Substitutions in a minibinder against a DUF503 family protein

The target was a DUF503 family protein from a Deltaproteobacteria bacterium. Its site combined helix surfaces, loops and adjoining strand residues.

Target sequence, possibly one domain of the protein: MWVAAGKIILDFYGNQNIKEKRHQMAALLADVHKEFNASAVEVADFDDLERCVIGLALAAGTEQGARSAMKRLLEHIDSNAFARVMVEDTDVFGYD

Starting binder, 81 residues: GPDDPTYRLEIYLYADDAADDANMTLQFEAIAPSLQKAARRRKEFFRENPFLKGRMVKVTVFEIQPDGSEEQVLDQKYKVQ

The binder's first helix and neighbouring strands surrounded target Phe82, while its fourth strand paired with the backbone of target Gly14 and Gln16. All structures and binding effects described here were computed, and none was measured. Each step modified the parent sequence, meaning the best design up to that point.

Step 1. L35Y was expected to weaken the complex. In the binder helix, Leu35 had touched target Gln24, and tyrosine also reached His23, Ala27 and Phe82. Hydrogen bonds formed elsewhere, but those to target Tyr13, Glu20 and Gln24 disappeared, suggesting that the larger ring shifted the interface.

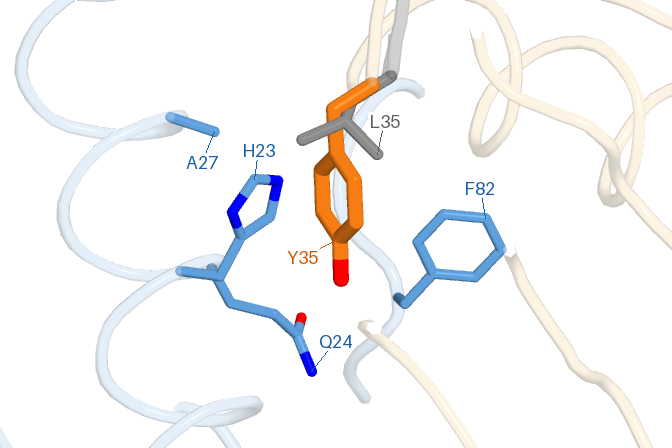
L35Y beside target His23, Gln24, Ala27 and Phe82, with the old side chain gray, the new one orange and target residues blue. Dashes in these pictures mark polar contacts in a single prediction; the discussion ignores those that don't recur across predictions.

Step 2. The predicted effect of A39L with Q76Y was much weaker binding. Helix residue Ala39 had rested against target Asn80, Ala81 and Phe82, and Gln76 on the fourth strand had hydrogen-bonded to the target backbone. No reliable complex emerged, so crowding by the larger side chains remained only a possibility.

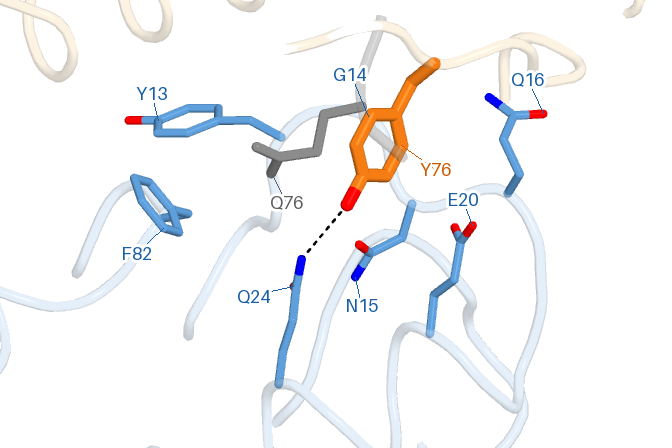
Q76Y with nearby target residues, including Tyr13, Gly14 and Phe82.

Step 3. Relative to the parent sequence, A39F with Q76A probably bound far worse. Phe39 kept alanine's neighbours and added target Gln24, but binder Leu9 and Ala38 lost target Phe82, as though the ring had wedged them away. Ala76 also gave up glutamine's hydrogen bonds, so either substitution could have been responsible.

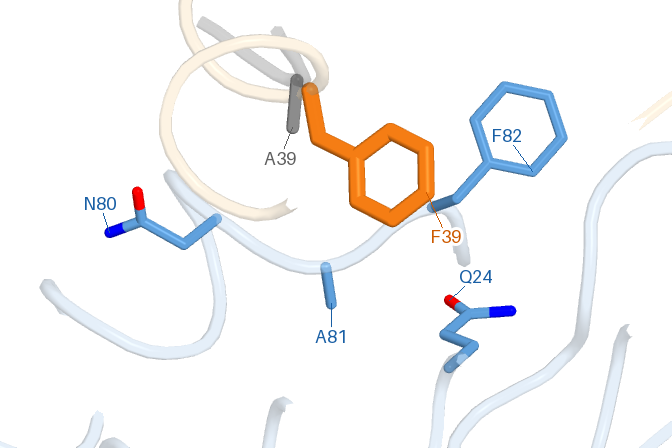
A39F among target Gln24, Asn80, Ala81 and Phe82.

Step 4. R40T with R42H, both in the binder helix, was expected to weaken the complex greatly. Thr40 still bonded to target Asn80 and added the Ser79 backbone. His42 lay against target Tyr13 and Phe82 without arginine's hydrogen bonds, and the fourth strand lost bonds too. The costs of these changes could not be separated.

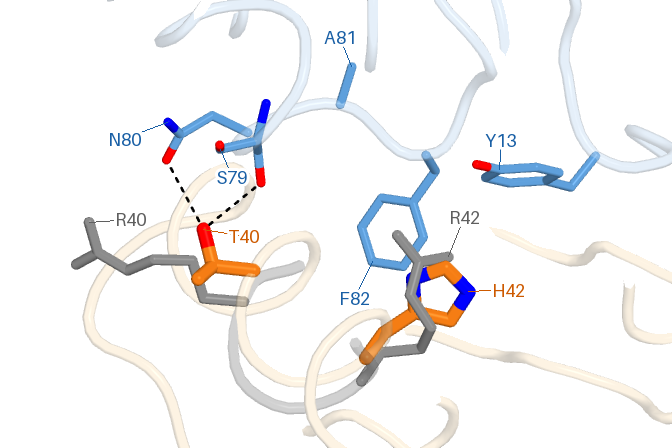
R40T and R42H near target Tyr13, Ser79, Asn80, Ala81 and Phe82.

Step 5. What L74V did to modelled binding was strengthen it. This fourth-strand position still touched target Gln24 and Phe82, while binder Leu35 gained Phe82, and binder Gln36 and Lys43 gained target Ala27 and Ser79, respectively. Valine suits strands, and its smaller size may have let the helix settle closer. L74V was carried forward.

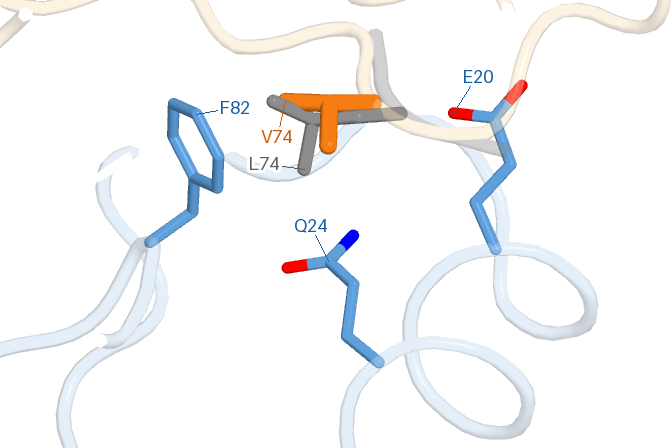
L74V beside target Glu20, Gln24 and Phe82.

Step 6. Compared with the new parent sequence, E71L was predicted to bind about the same. Glu71 on the fourth strand had formed a salt bridge with target Lys19, whereas leucine made no lasting contact. The bridge apparently contributed little, and the substitution was not retained.

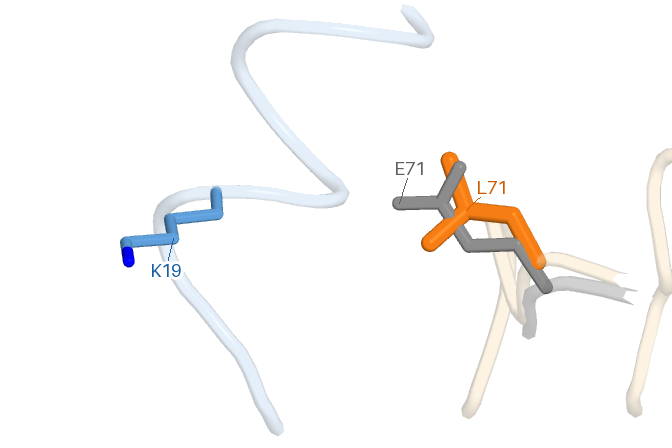
E71L near target Lys19.

Step 7. V61Y with Y78I was expected to weaken the complex severely. Val61 on the third strand had contacted target Phe82, and binder Tyr78 had lain against target Tyr13. The variant could not be placed with confidence, although tyrosine may have been too large for the space beside Phe82.

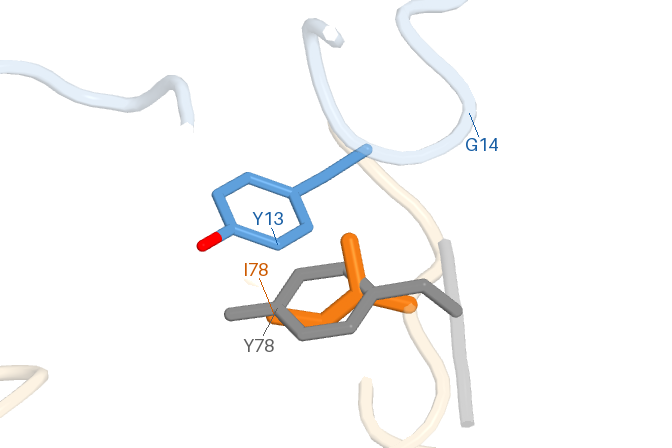
Y78I overlaid on the parent's pose, with target Tyr13 and Gly14.

Step 8. The computed effect of L35I with Q72D was to weaken binding. Ile35 kept target Phe82 but lost Gln24. On the fourth strand, Asp72 replaced a hydrogen bond to target Glu20 with a nearby negative charge. Both reduced packing and repulsion were plausible causes.

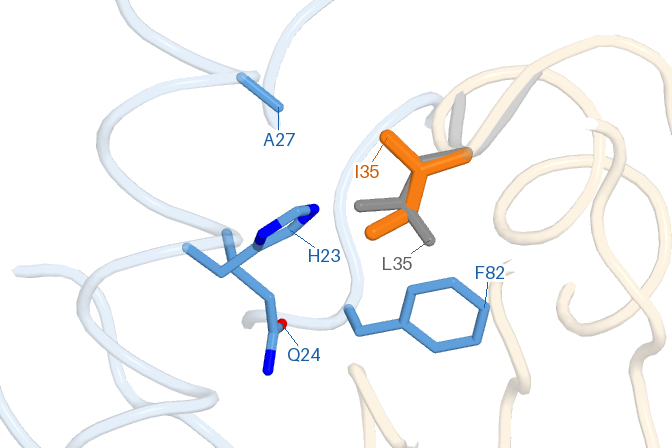
L35I among target His23, Gln24, Ala27 and Phe82.

Step 9. Against the parent sequence, Y78Q was predicted to bind worse. Glutamine still touched target Tyr13, but presumably offered it less surface than an aromatic ring. Elsewhere, binder Lys43 lost target Ser79, and binder Glu71 lost its salt bridge.

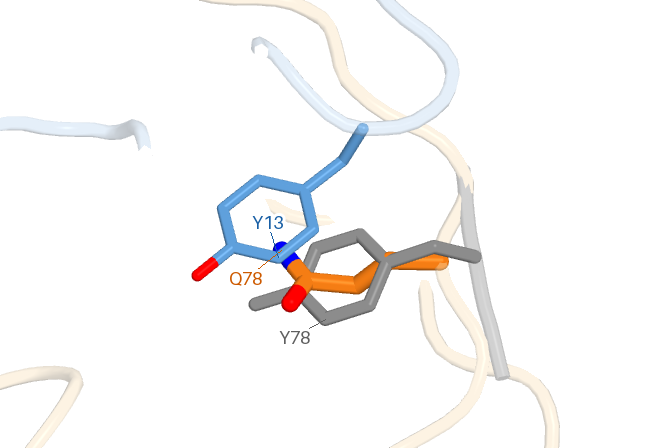
Y78Q beside target Tyr13.

Step 10. A38F with Q72N was expected to weaken the complex considerably. Helix residue Phe38 still met target Phe82, but binder Leu9 no longer did, and binder Leu35 lost target Gln24, consistent with an overfilled pocket. The shorter Asn72 only grazed target Glu20, to which glutamine had hydrogen-bonded.

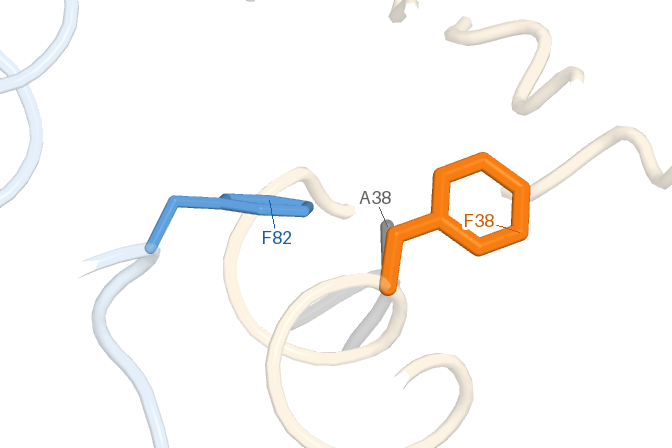
A38F beside target Phe82.

Step 11. What A39W with Q81Y did to predicted binding was weaken it sharply. The binder's terminal Gln81 had touched target Arg84, but no dependable arrangement showed what replaced that contact. As with leucine and phenylalanine, tryptophan may have lacked room at position 39, though none was tested alone.

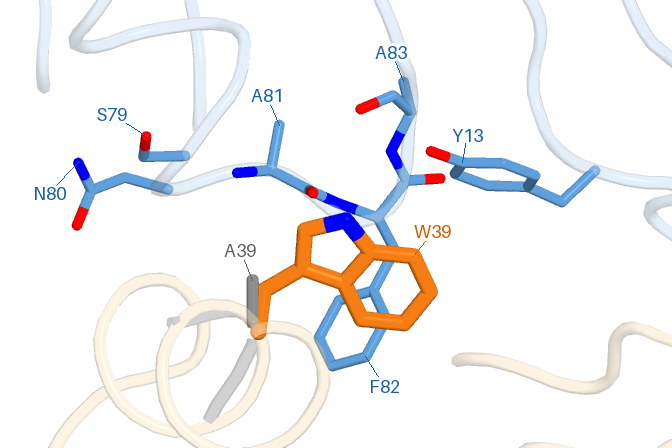
A39W overlaid on the parent's pose, with target Tyr13 and Ser79 through Ala83.

Step 12. Relative to the parent sequence, K43R with V61F was predicted to bind far worse. Helix residue Lys43 had formed a salt bridge with target Asp78 and a hydrogen bond with Ser79. The new contacts were uncertain. Because arginine preserved the charge, another aromatic ring at binder position 61 was a reasonable but unproven suspect.

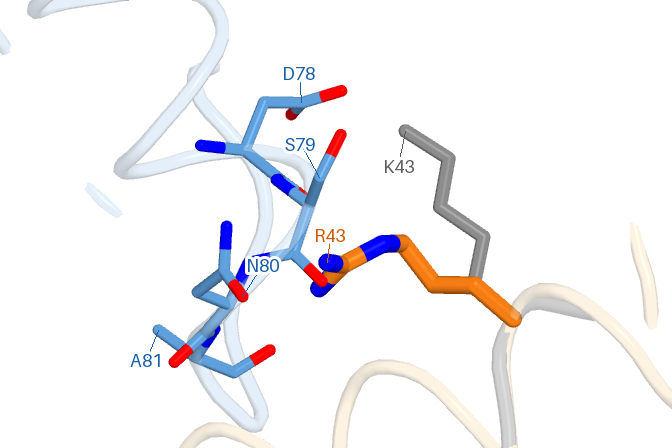
K43R overlaid on the parent's pose, with target Asp78 through Ala81.

Step 13. D75N with Q81E was expected to strengthen the complex. Glu81 turned a simple contact with target Arg84 into a salt bridge. On the fourth strand, Asn75 kept its backbone hydrogen bonds to target Gln16 and Glu20, lost packing against Gln16, and removed a negative charge near Glu20. Better charge matching at either position may have helped, and both substitutions were carried forward.

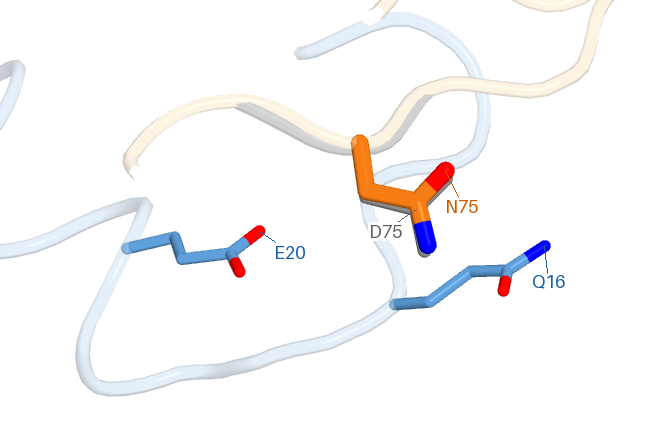
D75N beside target Gln16 and Glu20.

Step 14. The modelled effect of L13A with R42M was stronger binding. Met42 gave up arginine's hydrogen bond to target Ala81 but stayed against Phe82, a good partner for a flexible nonpolar chain. Binder Lys43 exchanged its salt bridge for hydrogen bonds to the backbone of target Asp78, Ala81 and Ala83, perhaps using space that arginine had vacated. Position 13 on the binder's first strand made no lasting target contact before or after, leaving its role unexplained. Both substitutions were kept.

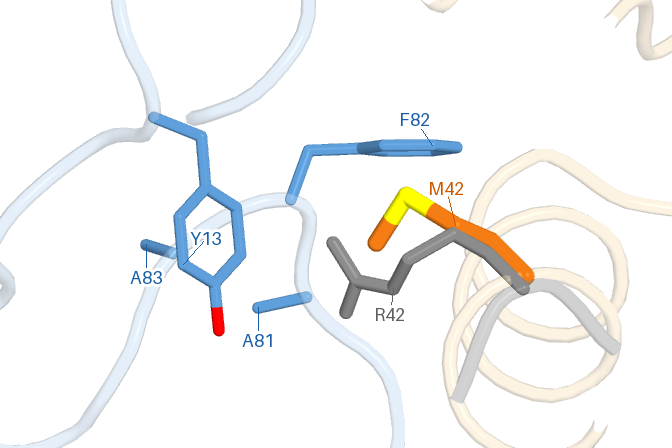
R42M among target Tyr13, Ala81, Phe82 and Ala83.

Step 15. Compared with that parent sequence, L35K with K43N was computed to bind far worse. Lys35 bonded to the backbone of target His23 but left Phe82. The shorter, neutral Asn43 bonded only to the backbone of target Ser79, abandoning lysine's network. The binder's strands also lost hydrogen bonds, so the damage appeared widespread.

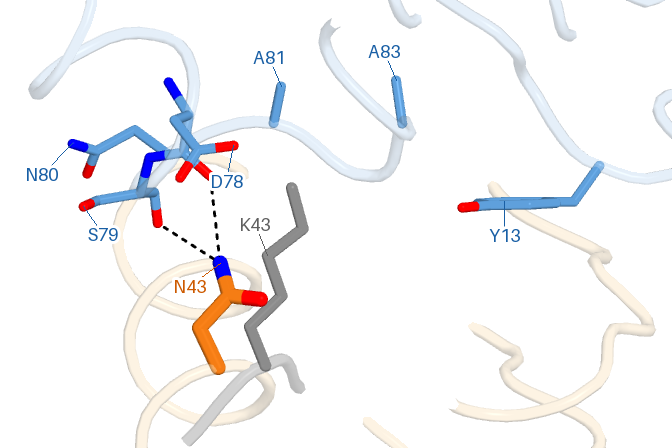
K43N near target residues including Asp78, Ser79, Ala81 and Ala83.

Step 16. Q36W with V73N was expected to weaken the complex greatly. In the binder helix, Trp36 lost target Ala27 and reached Leu28 and His76, while Asn73 on the fourth strand kept valine's contacts. Binder Ala38 lost target Phe82, and backbone pairing with target Gln16 broke. Tryptophan may have displaced the helix, or asparagine may have unsettled the strand.

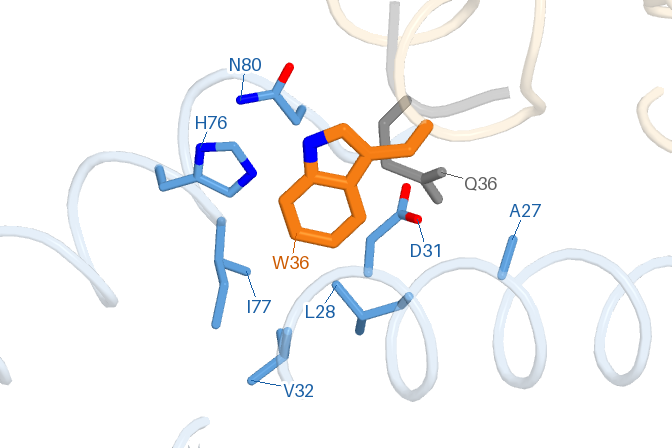
Q36W near target residues including Ala27, Leu28, Asp31, His76 and Asn80.

The best design came from step 14 and carried L13A, R42M, L74V, D75N and Q81E. It was predicted to bind far better than the starting binder, with a confidently modelled interface.

Final sequence: GPDDPTYRLEIYAYADDAADDANMTLQFEAIAPSLQKAARRMKEFFRENPFLKGRMVKVTVFEIQPDGSEEQVVNQKYKVE

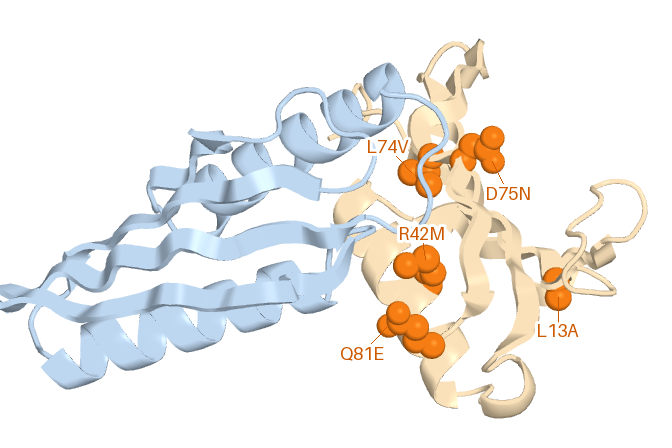
The final complex, with the target pale blue, the binder pale orange and the substituted side chains as orange spheres.

Overall, the predictions favored a close-fitting nonpolar pocket for target Phe82, formed by binder Leu9, Leu35, Ala38, Ala39, Met42, Val59, Val61 and Val74. Compact side chains suited much of it: alanine at 38 and 39, and valine at 61 and 74. Around the pocket, they favored backbone pairing through binder positions 75 and 77, glutamines at 72 and 76 for hydrogen bonding, an aromatic ring at 78 against target Tyr13, and lysine at 43 to reach the target backbone. The preferred charge pattern was neutral near target Glu20 and acidic opposite target Arg84. The predictions disfavored replacing binder Leu35 or adding bulk at 36, 38, 39 and 61, although most of that evidence came from paired substitutions. A larger side chain that touched more of the target repeatedly came with lost contacts elsewhere.